**An antibody Fv against an SRPBCC family protein: the contact surface and the effect of single swaps**

The binder covers a surface made from three parts of the target: helix positions near the start and the end of the chain, an exposed strand, and the loops beside them. The target is an SRPBCC family protein from Amycolatopsis, and the sequence shown may be one domain of it. The binder is an antibody Fv with a heavy chain (VH) and a light chain (VL). No binding was measured here; every structure and every effect described is a computed prediction.

Target sequence: MTVDVRTEIVIGLPRDQVAGYTIDPTHAPGWYANIESVEWETPAPLAVGSRVAFVARFLGRRLAYTYEIADLVPGERLVMRTAQGPFPMETTYTFADHGPTATRVTLRNRGEPKGFAAVSGPLLAAAMRRANTKDLATLKALLERNRPA

Starting design, VH and VL: VH: DVQLQESGPSLVKPSQTLSLTCSVTGDSVSSKRWSWIRKFPGNRLEYMGYVEPSGSTLYNPSLKSRISITRDTSKNQYYLDLNSVTTEDTATYYCANGLLDYWGQGTLVTVSA VL: DIVLTQSPATLSVTPGNSVSLSCRASQSIYNDLHWYQQKSHESPRLLIKFAAKSVSGIPSRFSGSGSGTDFTLSINSVETEDFGMYFCQQSYNDLYTFGGGTKLEIK

Co-folded model of the target and the binder:
């Protein structure tokens, strides 16, 4: 089955600040509830072809996967796709100006999940949308509470 | 599960090189970042540095001229060398992964004449 | 270097009571702050990561809060096994630093 979930939020900081924080995958465990750890498999800095190991839990299942950076436009877009994992997945971040002092962040998660046989595709998508909405709210709160002086 | 084990001398004379080995099981020395940390008498922790998959290192500036972190990927081990030690280098030395969520048991190294 | 200042240096508590330990950073480190426990003759044990995120296998009486420069580790209903040293550690940059520690001891 195919899942394709889009969520978004407006964060009250300029785009380069929001994107600079959000694009660094090693920050992910700090704002995603479900990501337990992130480790570089390739050297910094982040570039197309970089690989990053993720461990997450979703609906009680542990997921260990390696994402490869498929596209990177600094300040604007990051696309990550599975290089290794239990099933194909892709995560896209998009950053757009929302006036001069705020940023619209769009998070798209799509994939062909396997091993959730007791959960229908629409239920899995709804759970993912709920989780991503909460995670984006955490990111917003974190960044807005820590504005640069 | 990742396990780390420090080994090496417990006593080193001043001006000599302190050399320690970390043996890693359950993960790859060549594919991850690996760290050394020490704890002084009085409970102060100091991050000493790391080696990463590219072979590049980061060293604490307070140690940069004296420290070397290297690895032997065929043995799945990495090493700490600290040159020209003084009694102020007496500490418990720990190896750990890059995220500092897996630590070795620690080894006390005393620098004394 | 990012300096982490922990207070108090020593905290005496009767088991069953709750305590809070403070860590203050010399600059904003967002939530890149982690808490460790170290008992006598043991290695440091990760308790809380990213200021407030729980770690598998750690009792729920341990919790963290804060962001930016001010962080708190809370222990609800301290048990005798909780006595020992507590350290905060920042990962905001690759040169990690630790706080000076708080000793939690029986009153």
């Amino acid at each position: 089955m195919t899942v394709d979930v889009r969520t978004e939020i407006v964060i009250g900081l300029p785009r380069d600040q929001v994107a600079g924080y959000t694009i660094d995958p090693t920050h992910a465990p700090g704002w995603y509830a479900n990501i337990e750890s992130v480790e570089w498999e390739t050297p910094a800095p982040l570039a197309v072809g970089s690989r990053v190991a993720f461990v997450a839990r979703f609906l009680g299942r542990r997921l260990a996967y390696t994402y490869e950076i498929a596209d990177l436009v600094p300040g604007e877009r990051l696309v990550m796709r599975t290089a290794q994992g239990p099933f194909p997945m892709e995560t896209t971040y998009t950053f757009a100006d929302h006036g001069p002092t705020a940023t619209r962040v769009t998070l798209r998660n799509r994939g062909e999940p396997k091993g959730f046989a007791a959960v229908s595709g629409p239920l899995l998508a709804a759970a993912m949308r709920r989780a991503n909405t909460k995670d984006l709210a955490t990111l917003k709160a974190l960044l807005e509470r820590n504005r640069p002086a | 599960d990742v396990q780390l084990q420090e080994s090496g001398p417990s006593l080193v004379k001043p001006s000599q090189t302190l050399s320690l080995t970390c043996s890693v099981t359950g993960d790859s020395v060549s594919s991850k970042r690996w760290s050394w940390i020490r704890k002084f008498p009085g409970n102060r922790l100091e991050y000493m540095g790391y080696v990463e998959p590219s072979g590049s290192t980061l060293y604490n500036p307070s140690l940069k001229s004296r420290i070397s972190i290297t690895r032997d990927t065929s043995k799945n081990q990495y090493y700490l060398d600290l040159n020209s030690v003084t009694t102020e280098d007496t500490a418990t030395y720990y190896c750990a992964n890059g995220l500092l969520d897996y630590w070795g048991q620690g080894t006390l190294v005393t620098v004394s004449a | 270097d990012i300096v982490l200042t922990q207070s108090p240096a020593t905290l005496s508590v009767t088991p069953g009571n709750s305590v809070s330990l403070s860590c203050r950073a010399s600059q904003s480190i967002y939530n890149d702050l982690h808490w460790y426990q170290q008992k006598s003759h043991e290695s440091p044990r990760l308790l809380i990561k990213f200021a407030a995120k729980s770690v598998s296998g750690i009792p729920s009486r341990f919790s963290g809060s804060g962001s930016g420069t001010d962080f708190t580790l809370s222990i609800n209903s301290v048990e005798t096994e909780d006595f020992g040293m507590y350290f905060c550690q920042q990962s905001y940059n690759d040169l990690y630093t630790f706080g000076g520690g708080t000793k939690l001891e029986i009153k």

Residues are numbered sequentially along each chain, not by an antibody scheme. In the starting model, VL covered the helical part of the target. VL Tyr30 lay against target Tyr21, Leu143 and Asn146, and VL Phe50 sat on target Pro29 and Gly30. VL Ser28 hydrogen-bonded to target Asn146, as did the backbone of VL Gly68. The side chain of VL Asn31 hydrogen-bonded to the backbone of target Gly30 and touched target Leu142. Two VL lysines also bonded to target backbone through their side chains: Lys49 at Glu36, and Lys53 at Pro29, Tyr32 and Ile35. VH met the strand and the loop after it, with Lys32 and Leu99 against target Glu39 and Ser54 against target Pro43.

1. Trial 1 made the swap p.Asp32Glu in VL, in the first light-chain loop. The original aspartate came only just within reach of target His27. The swap brought a predicted gain, and the new design became the current lead. In the model, VL Glu32 formed a hydrogen bond to target His27. Glutamate keeps the acid group but carries it on a longer side chain, which probably let it reach the histidine.

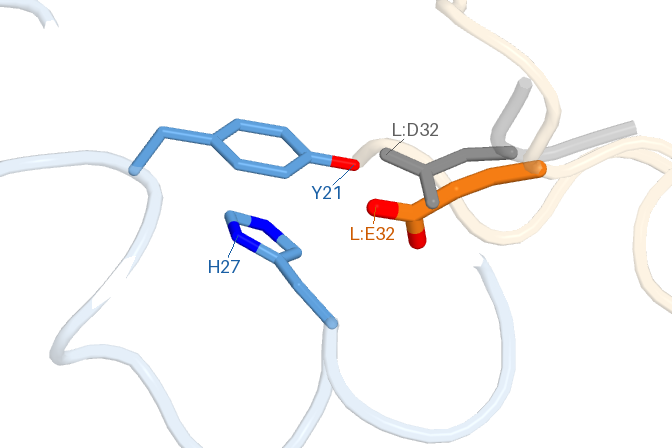
Close-up of VL p.Asp32Glu with target residues Tyr21 and His27; the old side chain is gray, the new one orange and the target's residues blue. Each close-up shows one of several predicted models, with close polar atoms joined by dashes; a bond that most other predictions lack is treated as absent in the text.

2. Trial 2 tested p.Phe50Met in VL, in the second light-chain loop. In the current lead, the phenylalanine ring rested on target Pro29 and Gly30. Predicted affinity was much lower with methionine, so the lead stayed as it was. VL Met50 still touched both residues, and new contacts appeared elsewhere: VL Asn31 with target Gly30, VL Lys53 with target Ala33, and a hydrogen bond from VL Ser67 to target Arg145. The contact list therefore does not account for the loss, though the missing aromatic ring may.

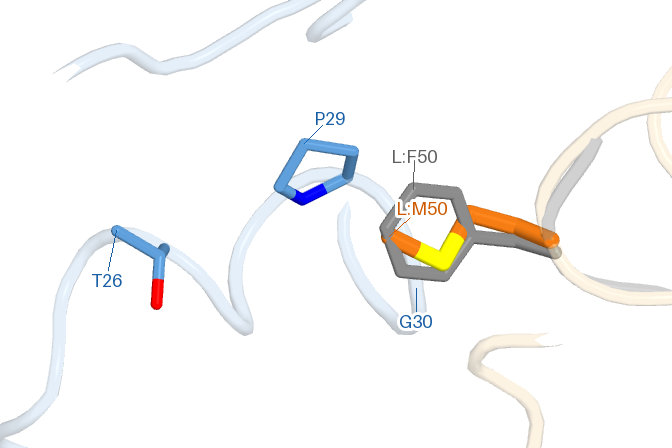
Close-up of VL p.Phe50Met with target residues Thr26, Pro29 and Gly30.

3. Trial 3 returned to the same position with p.Phe50Leu in VL, again replacing the ring that lay on target Pro29 and Gly30. This swap was predicted to bind much worse, and the current lead was kept. The model gave no reliable placement of the binder, so no new contacts can be described. Leucine is greasy but smaller than phenylalanine and not aromatic, so it probably made a poorer cover for the proline and glycine.

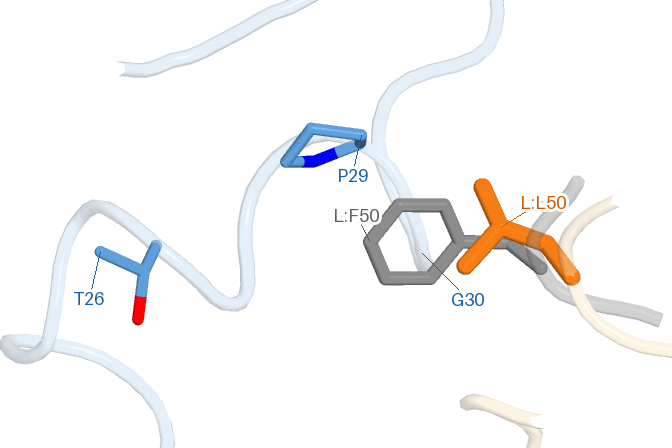
Close-up of VL p.Phe50Leu with target residues Thr26, Pro29 and Gly30.

4. Trial 4 applied p.Glu32Ser in VL, at the position changed in the first trial. The glutamate of the current lead held a hydrogen bond to target His27. The swap was predicted to be strongly damaging and was not carried forward. No dependable arrangement of the complex came out of the model. Serine is short and uncharged, so it was probably unable to replace the glutamate's contact with the histidine.

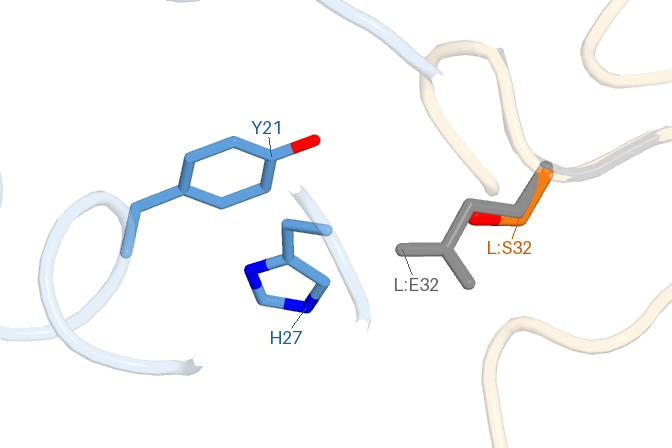
Close-up of VL p.Glu32Ser, laid onto the earlier design's pose, with target residues Tyr21 and His27.

5. Trial 5 introduced p.Tyr30Arg in VL, also in the first light-chain loop. In the current lead, this tyrosine lay against target Tyr21, Leu142 and Asn146. The modelled interaction became far weaker, and the lead was unchanged. The position of the variant on the target could not be predicted with confidence. Arginine brings a positive charge and no aromatic ring, which probably suited a patch containing a tyrosine and a leucine less well.

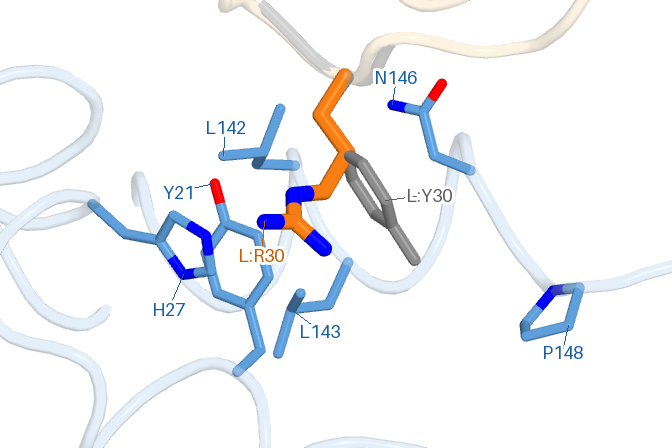
Close-up of VL p.Tyr30Arg, laid onto the earlier design's pose, with target residues Tyr21, His27, Leu142, Leu143, Asn146 and Pro148.

6. Trial 6 examined p.Asn31Thr in VL. The asparagine side chain hydrogen-bonded to the backbone of target Gly30 and touched target Leu142. A predicted loss followed, plain but not among the large ones, and the current lead was retained. VL Thr31 kept the contact with Leu142 but not the bond to Gly30, and the hydrogen bond between VL Glu32 and target His27 also disappeared. Threonine lacks the amide group of asparagine, which probably explains the missing bond to Gly30.

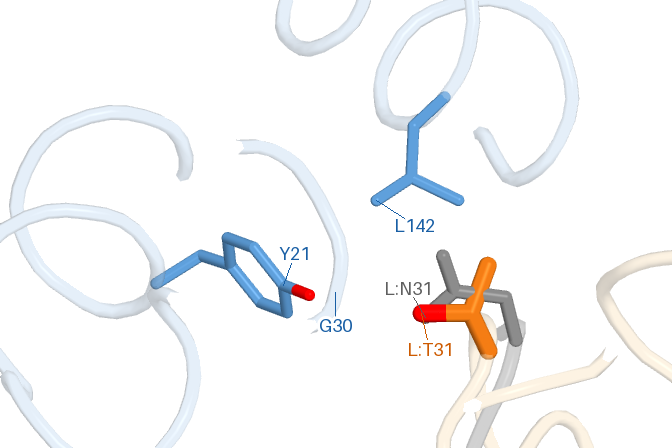
Close-up of VL p.Asn31Thr with target residues Tyr21, Gly30 and Leu142.

7. Trial 7 placed histidine at the same site, p.Asn31His in VL, again replacing the residue that bonded to the backbone of target Gly30 and touched Leu142. Predicted affinity was much lower, and the current lead stood. The model did not settle on a trustworthy pose, so the new contacts are unknown. Histidine's ring is bulkier than asparagine's side chain and may have fitted poorly here.

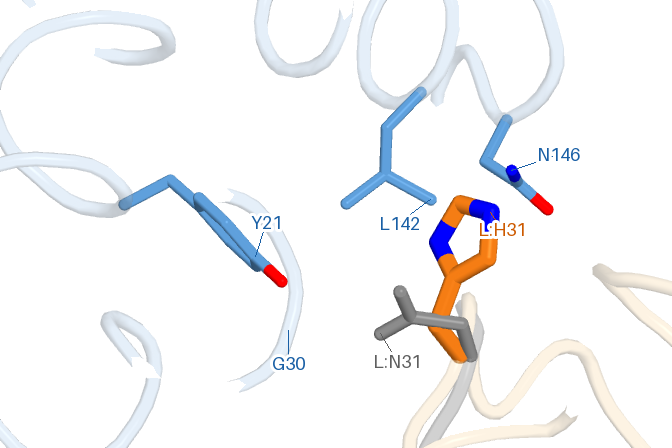
Close-up of VL p.Asn31His, laid onto the earlier design's pose, with target residues Tyr21, Gly30, Leu142 and Asn146.

8. Trial 8 moved to the third heavy-chain loop with p.Leu99Glu in VH. The leucine rested against target Glu39. The swap was predicted to be damaging, to a plain rather than a large degree, and was not adopted. VH Glu99 touched target Ser37, and its side chain hydrogen-bonded to the backbone of Val38. Other contacts were gained as well: VH Lys32 with Glu39, the backbone of VH Arg33 with Glu39, and VL Ser67 with target Arg145. Against these gains, the new acid sat close to target Glu39, and repulsion between the two negative charges is the likely cost.

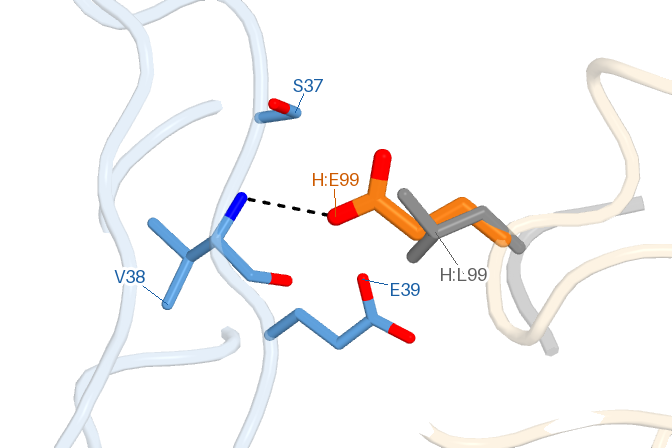
Close-up of VH p.Leu99Glu with target residues Ser37, Val38 and Glu39.

9. Trial 9 made the swap p.Ser28Tyr in VL, near the start of the first light-chain loop. The serine hydrogen-bonded to target Asn146. With tyrosine, the design was predicted to bind much worse, and the current lead remained in place. No confident model of the interface was obtained. Tyrosine is far larger than serine, so crowding beside Asn146 is a plausible cause.

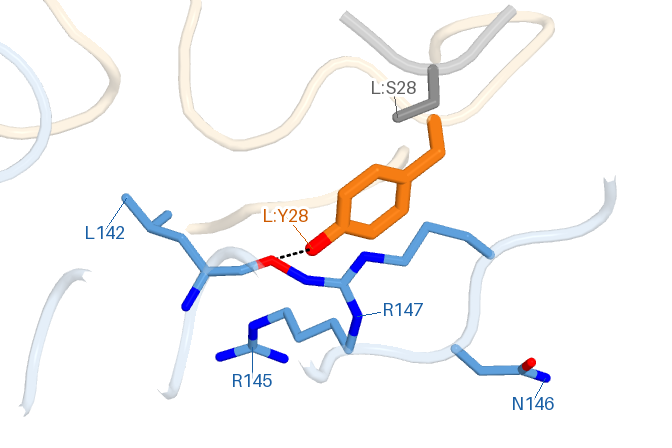
Close-up of VL p.Ser28Tyr with target residues Leu142, Arg145, Asn146 and Arg147.

10. Trial 10 tested p.Glu52Asp in VH, in the second heavy-chain loop. The glutamate had no steady contact with the target. The swap was predicted to be advantageous, and the design carrying it, together with VL Glu32, became the current lead. VH Asp52 made only marginal contact with target Pro43, while VH Lys32 now lay against target Glu39. The direct contacts do not explain the gain. The shorter acid may have helped indirectly, but that remains uncertain.

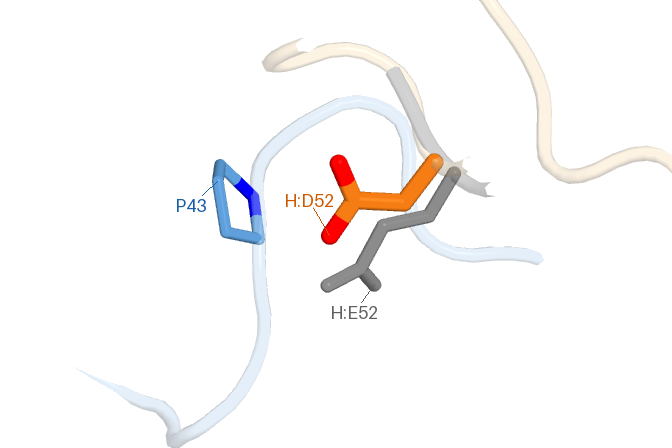
Close-up of VH p.Glu52Asp with target residue Pro43.

11. Trial 11 repeated p.Asn31His in VL, this time on the new lead. The asparagine again bonded to the backbone of target Gly30 and touched Leu142. The result was a large predicted loss, and the lead was kept. Here the pose was readable: the side chain of VL His31 still bonded to the Gly30 backbone and touched both Gly30 and Leu142. Two other interactions vanished, the salt bridge between VH Lys32 and target Glu39 and the hydrogen bond between VL Glu32 and target His27. The bulkier ring may have disturbed its surroundings, since the local contacts were kept.

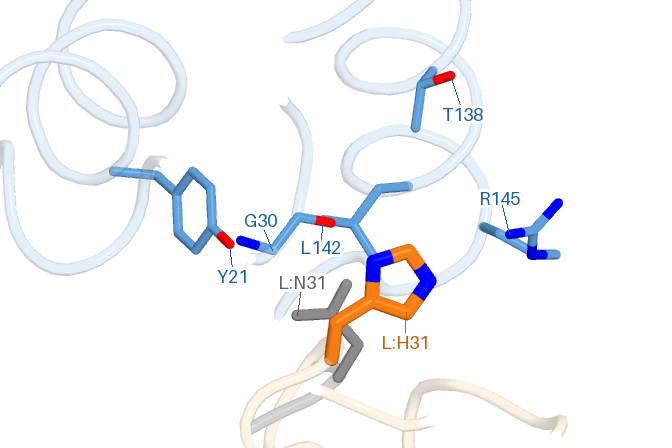
Close-up of VL p.Asn31His with target residues Tyr21, Gly30, Thr138, Leu142 and Arg145.

12. Trial 12 changed the second heavy-chain loop again, with p.Pro53Leu in VH. The proline touched target Glu41. The modelled interaction was much weaker after the swap, and the current lead was unaltered. VH Leu53 reached more of the target, touching Glu41, Thr42 and Pro43, but the salt bridge between VH Lys32 and target Glu39 was lost. Extra greasy contact evidently did not compensate in the prediction, and the missing charge pairing may be part of the reason.

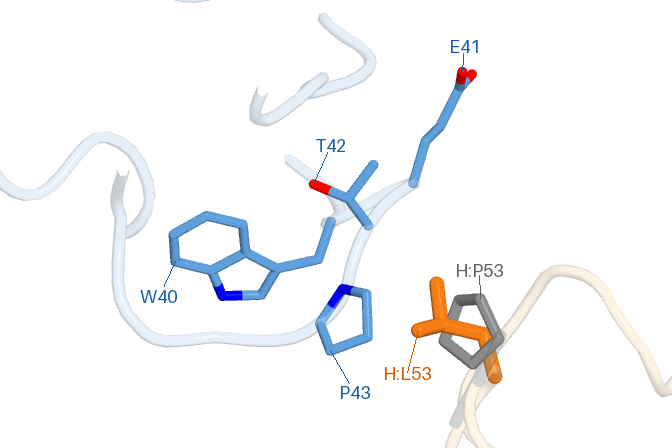
Close-up of VH p.Pro53Leu with target residues Trp40, Glu41, Thr42 and Pro43.

13. Trial 13 substituted p.Lys53His in VL, in the second light-chain loop. The lysine side chain hydrogen-bonded to the backbone of target Pro29, Tyr32 and Ile35. Predicted affinity fell by a large margin, so the swap was dropped. VL His53 kept the bond to Pro29 and touched Gly30, but the bonds to Tyr32 and Ile35 were gone. The binder also shifted on the target, and VH Lys32 lost its salt bridge with Glu39. Histidine is shorter than lysine and probably could not span the same stretch of backbone.

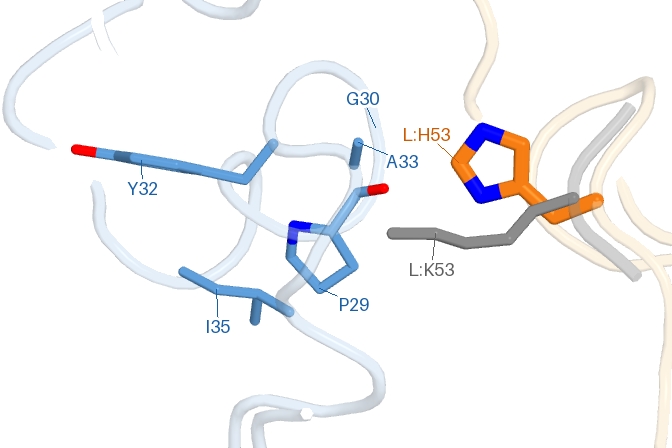
Close-up of VL p.Lys53His with target residues Pro29, Gly30, Tyr32, Ala33 and Ile35.

14. Trial 14 tried p.Glu32Tyr in VL, replacing the glutamate that hydrogen-bonded to target His27. The swap was predicted to be highly damaging, and the current lead stayed as it was. The model offered no reliable pose. Tyrosine has no acid group and is bulkier than glutamate, so it probably lost the favorable pairing with the histidine.

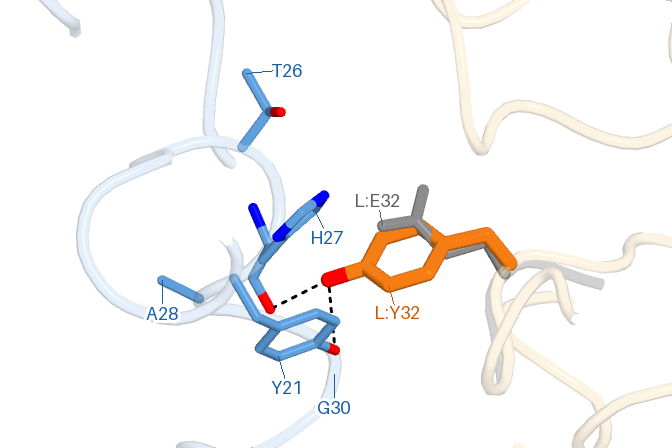
Close-up of VL p.Glu32Tyr with target residues Tyr21, Thr26, His27, Ala28 and Gly30.

The best design overall was the lead from Trial 10, which carried VL p.Asp32Glu and VH p.Glu52Asp. It was predicted to bind far better than the starting design, and its modelled interface was confident.

Final design, VH and VL: VH: DVQLQESGPSLVKPSQTLSLTCSVTGDSVSSKRWSWIRKFPGNRLEYMGYVDPSGSTLYNPSLKSRISITRDTSKNQYYLDLNSVTTEDTATYYCANGLLDYWGQGTLVTVSA VL: DIVLTQSPATLSVTPGNSVSLSCRASQSIYNELHWYQQKSHESPRLLIKFAAKSVSGIPSRFSGSGSGTDFTLSINSVETEDFGMYFCQQSYNDLYTFGGGTKLEIK

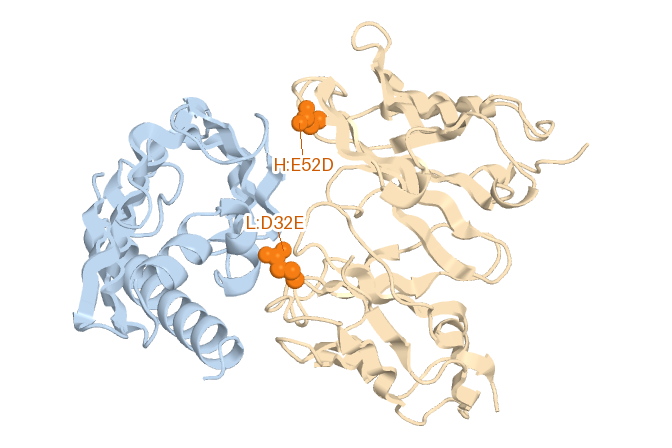
The whole final complex, with the target in pale blue, the binder in pale orange and the side chains that differ from the start shown as orange spheres.

**What this target wants from a binder**

The predictions favored a light chain that fits closely over the target's helical surface. At VL 32 they favored an acid long enough to reach His27: glutamate ranked above aspartate, serine and tyrosine. At VL 50 they favored an aromatic ring over Pro29 and Gly30, since neither methionine nor leucine was an adequate substitute. VL 31 suited asparagine. Threonine lost the bond to Gly30, while histidine fared worse even when it kept that bond, so the bond alone was not enough.

Tyrosine at VL 30, small serine at VL 28 and long lysine at VL 53 were also favored, though each was tested against only one alternative. The predictions advised against arginine, tyrosine and histidine, respectively, at these sites.

On the heavy chain, the acidic target residues Glu39 and Glu41 called for a positive or neutral partner. VH Lys32 paired with Glu39 in the final model. It was never swapped itself, and its salt bridge was lost in several weaker variants alongside other changes, so its own share is unproven. An acid at VH 99 was best avoided, and leucine was preferred there. Proline was preferred to leucine at VH 53, even though leucine touched more of the target. Aspartate was preferred to glutamate at VH 52, for reasons the contacts leave open.